Swapping side chains in a minibinder against a bacterial plasmid stabilization system protein

The target is a bacterial plasmid stabilization system protein: MSEPEWQVRLGAVAELDFANILKWTAENFGARQARIYSDTLIAAIGELAGGPDVVSSRARDEILVGLRTLHVARHGRRGSHFLLYRATSGRTIEIVRILHDSMDLRRHVPSAPDEKTD

The starting minibinder is: MDYFLKKFKKRSYRLALLIIGLWGQDDDFNDKTFKRAVKFFKLLGFKFESEEEAKEFFDFMVSEYEKSKKNGYFDDFFKKR

Structure prediction before any mutation:
Amino acid sequence: MSEPEWQVRLGAVAELDFANILKWTAENFGARQARIYSDTLIAAIGELAGGPDVVSSRARDEILVGLRTLHVARHGRRGSHFLLYRATSGRTIEIVRILHDSMDLRRHVPSAPDEKTD
Amino acid sequence: MDYFLKKFKKRSYRLALLIIGLWGQDDDFNDKTFKRAVKFFKLLGFKFESEEEAKEFFDFMVSEYEKSKKNGYFDDFFKKR
């Protein structure tokens, strides 16, 4: 144990986001692409173990004090999602959501209109 | 058995199974995979009191994957047509 790391945890909704992203990817692009994207998501999440102030992350205090975002397309990996996260007590970072770029935390709150075909 | 299922919430188990299944398409379940899996399980909030407990859980999830695979659970999912 050479240095303290931050613990990173998926919140309940973020776990559902993760699973839904992978299922959608598998359905539309196949299981191999879903596996690749799971690695991309996991890699981005893993960067938070170094603390909440990851290079290229953005503070989003205008939404909620302490909230930050980090895009998953990093270090040559491709992706269209960002992590929405915050630091909590005990050197813990909780990922609140994993959202598509089009969401951008604006008034386009999906209730399921853009994910369905109807 | 549901000892580990009692320790995990149902959604966390399902995501863990999905991830193990995606890895199992091309990867052996070896020490490298084990270390990767432990990191992922910690994201789900699972805390292990020892490496032996972590290995038991990893082996449990691999067993669950193998059972699900034999029952055809992954056939439609991984054989996109």
């Amino acid at each position: 144990m050479s240095e303290p790391e931050w613990q990173v945890r998926l919140g309940a909704v973020a776990e559902l986001d993760f699973a839904n992203i992978l299922k959608w990817t598998a359905e539309n692009f196949g299981a191999r692409q879903a596996r690749i994207y799971s690695d991309t998501l996991i890699a981005a999440i893993g960067e938070l173990a170094g603390g909440p102030d990851v290079v290229s992350s953005r503070a989003r205090d205008e939404i909620l004090v302490g909230l930050r975002t980090l895009h998953v397309a990093r270090h040559g990996r491709r992706g269209s999602h960002f992590l929405l996260y915050r630091a909590t007590s005990g050197r813990t970072i909780e990922i609140v959501r994993i959202l598509h770029d089009s969401m951008d935390l604006r008034r386009h709150v999906p209730s399921a209109p853009d994910e369905k075909t109807d | 058995m549901d000892y580990f299922l009692k320790k995990f919430k149902k959604r966390s188990y399902r995501l863990a199974l999905l991830i193990i299944g995606l890895w199992g398409q091309d990867d052996d379940f070896n020490d490298k995979t084990f270390k990767r899996a432990v990191k992922f399980f910690k994201l789900l909030g699972f805390k292990f009191e020892s490496e032996e407990e972590a290995k038991e859980f990893f082996d449990f999830m691999v067993s669950e994957y193998e059972k699900s695979k034999k029952n055809g659970y992954f056939d439609d999912f991984f054989k996109k047509r």

All structures and outcomes here are computed predictions, and none has been tested by experiment.

Step 1. True or false: S12H+D27W+F77E would cost the binder some of its binding to the target.

Result: True, the predicted loss is large, and the starting design remains the current lead. In that design, binder S12 hydrogen bonds to target E15, binder D27 forms a salt bridge with target R35, and binder F77 rests against target K23 and A26. The variant cannot be placed reliably on the target, so the damage cannot be traced to one swap.

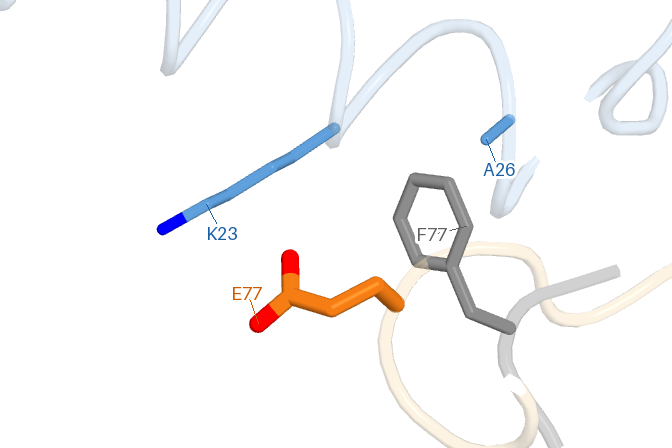
F77E near target K23 and A26, overlaid on the earlier design's pose, with the old side chain gray, the new one orange and target residues blue. Only one of the repeated predictions is pictured each time, with dashes for its possible hydrogen bonds; the text goes by what most predictions agree on, which may be fewer bonds.

Step 2. Suppose L22W+K42N+L43R were introduced. What would happen to binding?

Result: It would probably weaken greatly, so the lead stays. Binder L22, in helix 2, lies against target A31, A34 and R35. In helix 3, binder L43 meets target V8 and I45, while binder K42 only grazes V8. Tryptophan may crowd the first site and arginine may bring charge into the nonpolar second, but the variant has no dependable bound structure to confirm either idea.

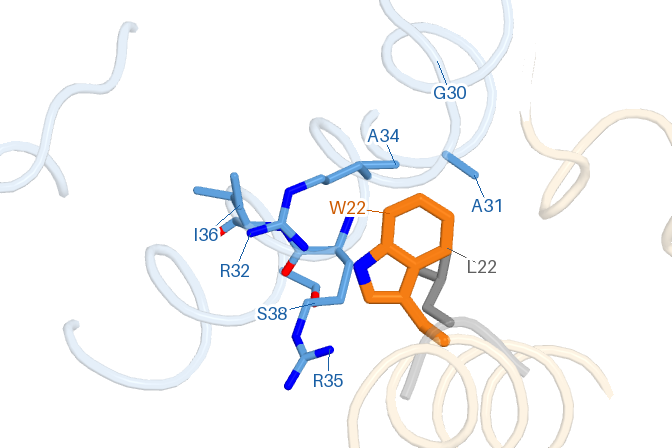
L22W overlaid on the earlier design's pose, near target A31, A34, R35 and S38.

Step 3. Does L18F+Q25W+R36Y sacrifice binding strength?

Result: Yes, predicted strength falls sharply, and the swaps are dropped. In the lead, binder L18 touches target A19 and L22, binder Q25 skims target A31, R32 and R35, and binder R36 sits near the similarly charged target R35. The added aromatic rings may be too bulky, though the variant's position is too uncertain to tell.

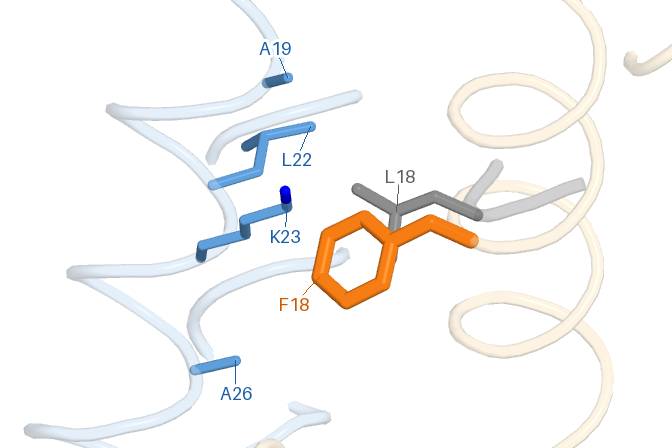
L18F beside target A19, L22, K23 and A26.

Step 4. True or false: L22D+L43M would cost the binder some binding.

Result: True, much of the predicted binding is lost, and the lead is unchanged. No convincing complex emerges. Methionine keeps binder position 43 nonpolar, whereas aspartate puts a charge where leucine covered target A31 and A34. That makes L22D the likelier culprit on chemical grounds, although it is not tested alone.

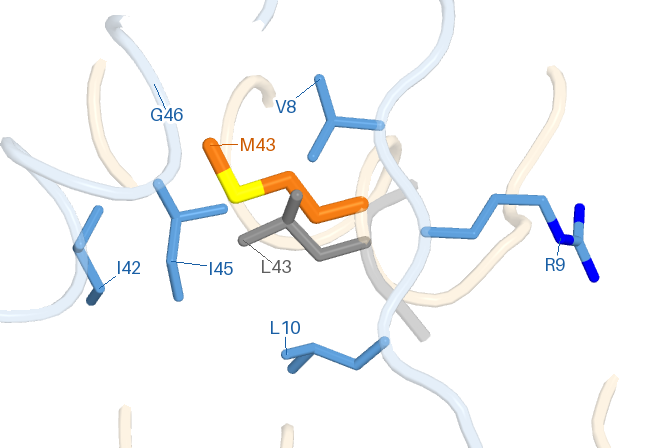
L43M among target V8, L10, I42 and I45.

Step 5. Suppose the binder carried F8Y+D26E. How would its binding respond?

Result: It would probably weaken, so neither swap is kept. Binder position 8, in a loop, makes no lasting target contact with either side chain. Binder D26, at the end of helix 2, only brushes target R32 and R35, while the longer glutamate reaches R32 to form a salt bridge. That looks helpful, so the contacts do not explain the decline.

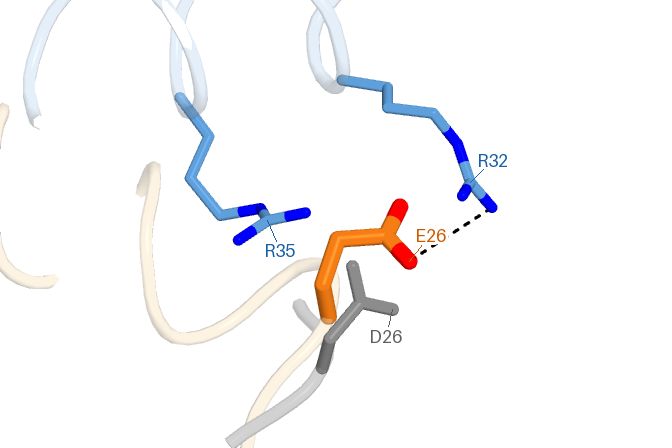
D26E beside target R32 and R35.

Step 6. Does L43Y sacrifice binding strength?

Result: No, predicted strength improves, and this becomes the current lead. Like leucine, binder Y43 sits against target V8 and I45, and its backbone hydrogen bonds to the backbone of target L10. The partners are unchanged, so a reasonable inference is that the broad ring covers this nonpolar patch more fully.

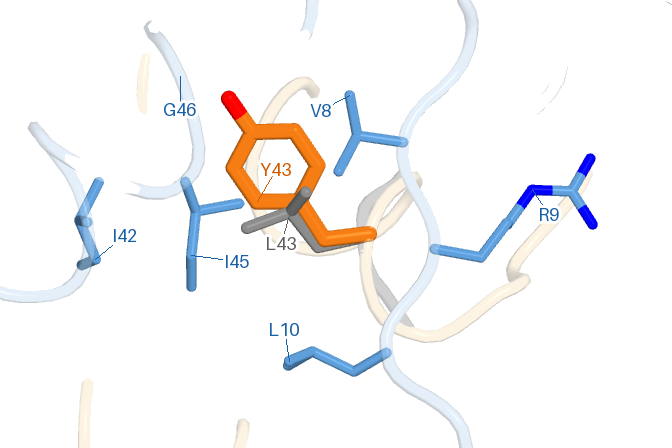
L43Y among target V8, L10, I42 and I45.

Step 7. True or false: D27N+L44E would cost the binder part of its hold on the target.

Result: True, modelled binding declines, and the lead stands. Neutral asparagine at binder position 27 gives up the salt bridge to target R35. Binder L44, in helix 3, had rested against target E15, and glutamate there brings negative charges together. Binder R11 also loses its contacts with target A12 and E15. New salt bridges, from binder K10 to target E15 and binder R36 to target D39, apparently do not compensate.

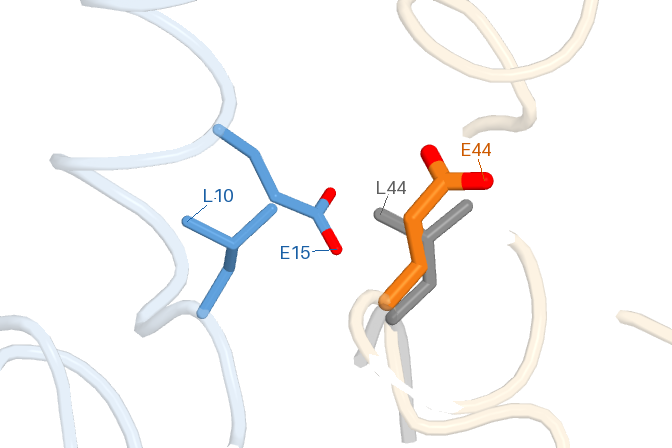
L44E near target L10 and E15.

Step 8. Suppose R11F+R81E were introduced. What would become of binding?

Result: It would likely weaken, and the pair is set aside. Binder R11, in helix 2, lies along target A12, E15 and L16 and pairs its charge with E15. Phenylalanine cannot form that salt bridge and hardly reaches the surface. At the binder's tail, R81E removes only a faint touch on target F29 and G30, so position 11 plausibly matters more.

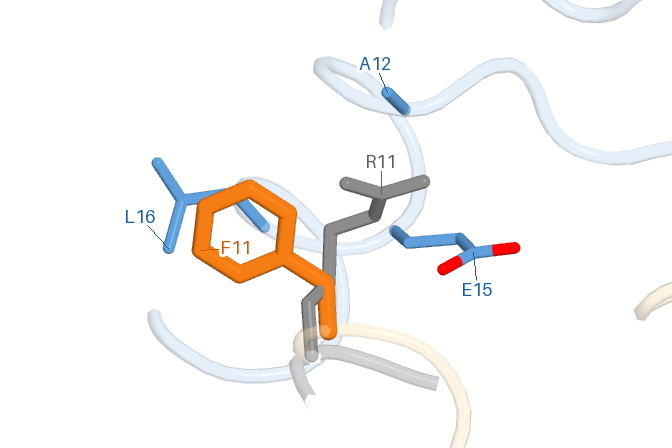
R11F beside target A12, E15 and L16.

Step 9. Does L15K+K80R give up binding strength?

Result: Yes, the computed drop is large, and the lead holds. Binder L15, in helix 2, nestles against target E15, F18 and A19, whereas lysine touches L16 and A19 and leaves the F18 ring. In the binder's tail, K80 had lain against target A26 and E27, but arginine only skims E27. Losing nonpolar contact with F18 is a likely cause, though other contacts shift as well.

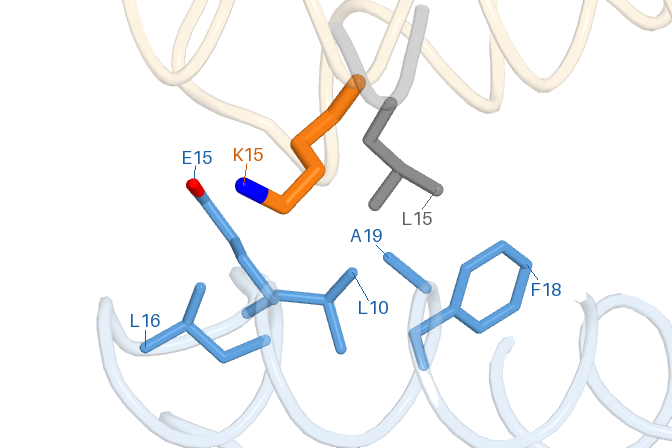
L15K near target E15, L16, F18 and A19.

Step 10. True or false: F41Y+Y43W would cost the binder some binding.

Result: False; it is predicted to gain binding, and both swaps enter the current lead. Binder W43 keeps the contacts with target V8 and I45 and the backbone bond to L10, and its larger ring also reaches target I42 and G46. Binder position 41 has no consistent target contact before or after. The wider coverage is an appealing explanation, but the swaps arrive together and share the credit.

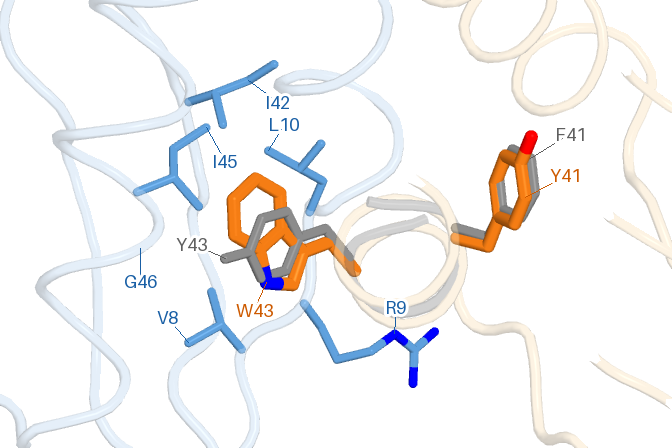
Y43W and F41Y, with target V8, L10, I42, I45 and G46.

Step 11. Suppose R11Y+D27R+W43I were made together. What would happen to binding?

Result: It would probably become far weaker, so all are discarded. Tyrosine at binder position 11 touches target E15 but forms no salt bridge. Arginine at binder position 27 faces target R35 with a like charge where there had been an opposite one. Binder I43 keeps only target I45 from the patch that tryptophan covered, and the backbone bond to L10 disappears. Any of these could contribute.

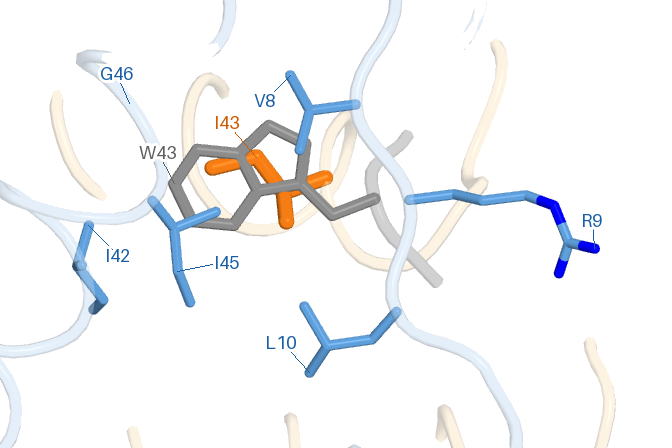
W43I among target V8, L10, I42, I45 and G46.

Step 12. Does W43I alone sacrifice binding strength?

Result: Yes, a great deal of predicted strength is sacrificed, and W43 stays. Binder I43 retains the backbone bond to target L10 and touches L10 and I45, but loses V8, I42 and G46. Being nonpolar is evidently not enough here: a short side chain that branches close to the backbone seems unable to span the patch.

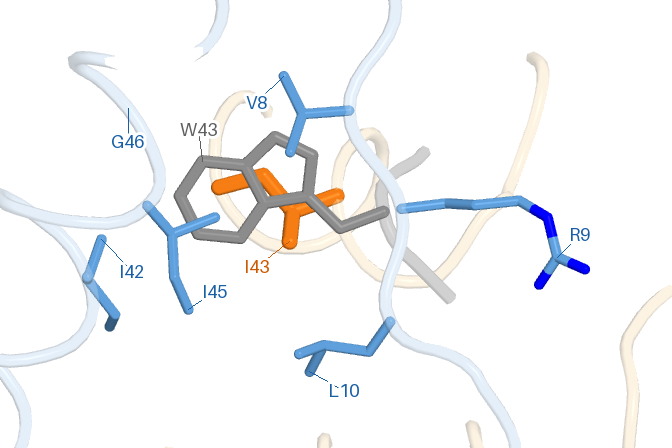
W43I as a single swap, with target V8, L10, I42, I45 and G46.

Step 13. True or false: W43Y would cost the binder some of its binding.

Result: False; predicted binding is about the same, and the lead keeps W43. Binder Y43 holds target V8, I45 and the backbone bond to L10, while giving up I42 and G46. This cautions against crediting step 10 to tryptophan's extra reach alone. Either large aromatic ring appears to serve.

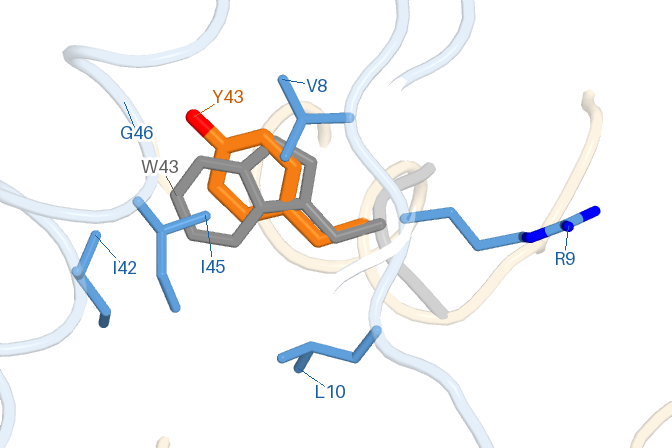
W43Y among target V8, L10, I42, I45 and G46.

Step 14. Suppose L18I+D26F+Y41F were introduced. How would binding fare?

Result: Probably little change at all, and the lead is retained. Binder I18 keeps target A19 and adds target L22, binder F26 settles against target A31, R32 and R35, and binder position 41 still has no steady partner. Added contacts need not bring a predicted gain, though opposing effects could be cancelling here.

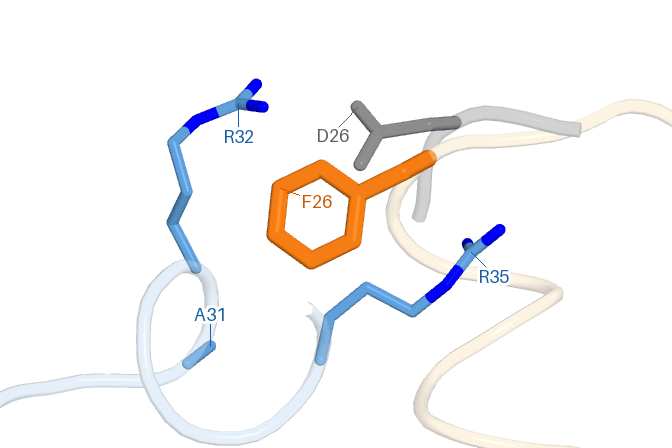
D26F beside target A31, R32 and R35.

Step 15. Does D26L sacrifice binding strength?

Result: Yes, modelled strength falls, and the swap is rejected. Binder L26 leans on target R35, which aspartate only grazed. However, it removes a negative charge near target R32 and R35, and a loose attraction may be worth more than this packing. Phenylalanine in step 14 also removed that charge, but its broader contact or its companion swaps may have made up the difference.

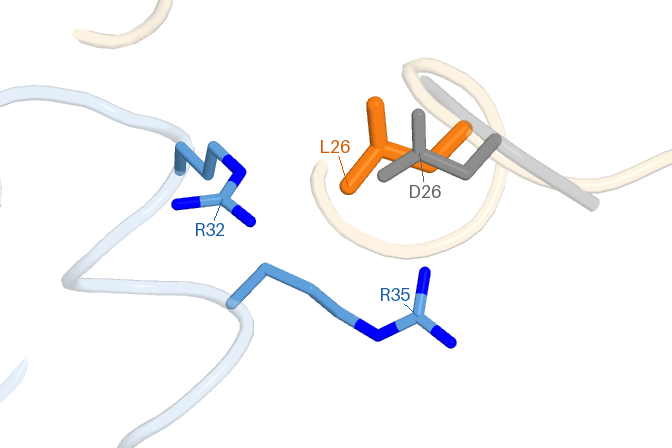
D26L beside target R32 and R35.

Step 16. True or false: S12K+L15N+L22R would cost the binder some binding.

Result: True, the expected loss is severe, and the lead is unchanged. In the lead, binder S12 hydrogen bonds to target E15, binder L15 covers target E15, F18 and A19, and binder L22 meets the target's own L22, A34 and R35. The variant finds no trustworthy placement. Making both leucines polar probably spoils the nonpolar face of helix 2, in keeping with steps 4 and 9.

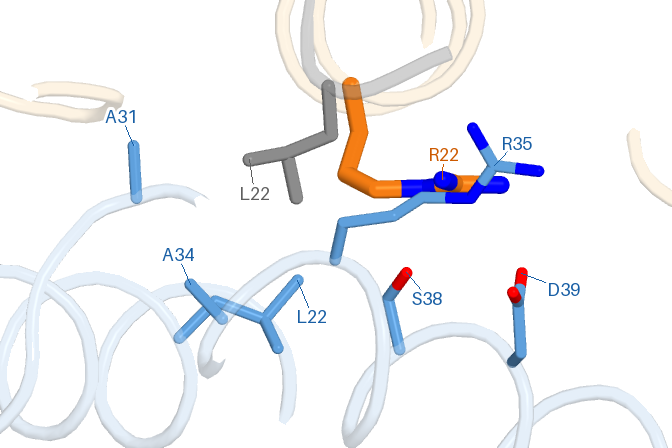
L22R overlaid on the earlier design's pose, near target L22, A34, R35 and S38.

Step 17. Suppose the binder received I20L+D26E+K47E. What would happen to its binding?

Result: It would likely improve, and all three swaps join the current lead. Binder E26 forms a salt bridge with target R32. In the loop after helix 3, binder E47 pairs with target R9, where lysine had no stable contact. Binder position 20 remains without a target partner, while binder K42 gains a backbone hydrogen bond to target R9. Matching acids to arginines plausibly helps, but D26E made the same bridge in the unsuccessful step 5, so it cannot take the credit alone.

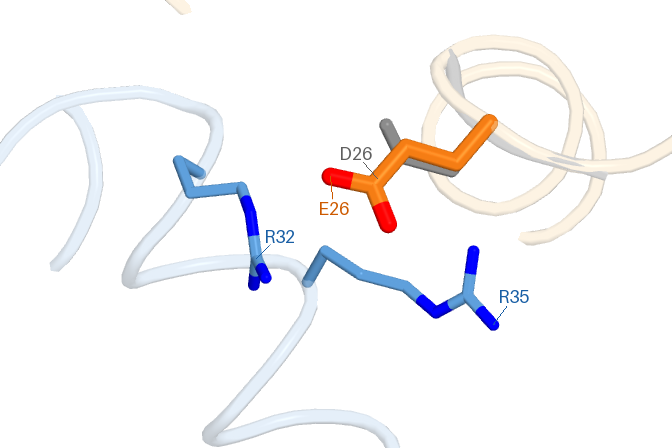
D26E with target R32 and R35.

Step 18. Does S12R sacrifice binding strength?

Result: Yes, predicted strength declines, and serine stays. Binder S12 hydrogen bonds to target E15, and arginine turns this into a salt bridge, so the contacts alone do not explain the loss. Perhaps, with binder R11 already paired to E15, another long, positive side chain adds more crowding than attraction.

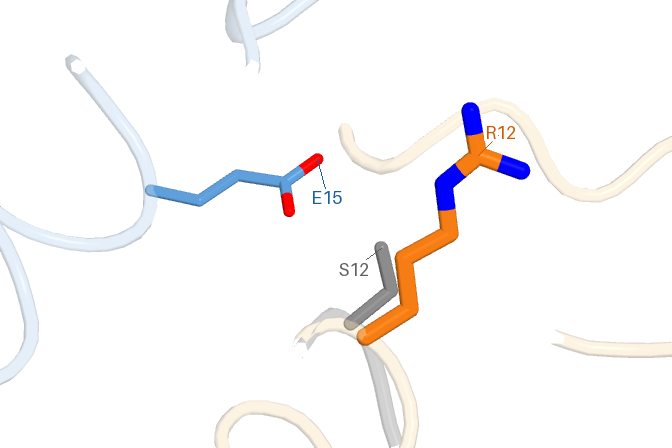
S12R beside target E15.

The best design overall comes from step 17. It carries I20L+D26E+F41Y+L43W+K47E relative to the start, is predicted to bind far better, and has a confidently modelled interface.

Its sequence is: MDYFLKKFKKRSYRLALLILGLWGQEDDFNDKTFKRAVKFYKWLGFEFESEEEAKEFFDFMVSEYEKSKKNGYFDDFFKKR

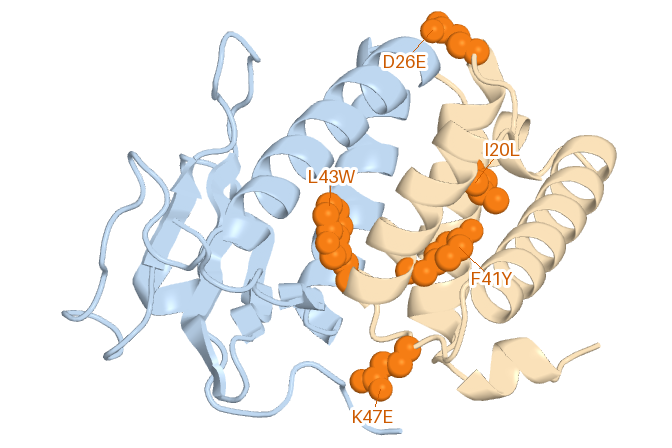
The whole final complex, with the target pale blue, the binder pale orange and the side chains that differ from the start as orange spheres.

What does this target want from a binder? The predictions most clearly favor a large aromatic side chain at binder position 43, covering target V8 and I45 beside a backbone hydrogen bond to target L10. Tyrosine does better than leucine, tryptophan is about equal to tyrosine, and isoleucine does far worse than tryptophan. They also favor keeping binder L15 against target F18 and A19, and binder L22 against target L22, A34 and R35, although that evidence comes from combined swaps. Binder I19 and F40 add nonpolar contact with target F18 but are never varied.

Around this core, the favored design matches the target's charges. Binder R11 and the small S12 engage target E15, with an uncharged L44 alongside, while binder E26, D27 and E47 pair with target R32, R35 and R9 respectively. The separate worth of each salt bridge remains uncertain.

The predictions argue against isoleucine at binder position 43, leucine at 26 and arginine at 12, each tested alone. Less directly, they discourage polar side chains at 15, charged or very bulky ones at 22, aromatic replacements for R11, and like charges facing target E15 or R35.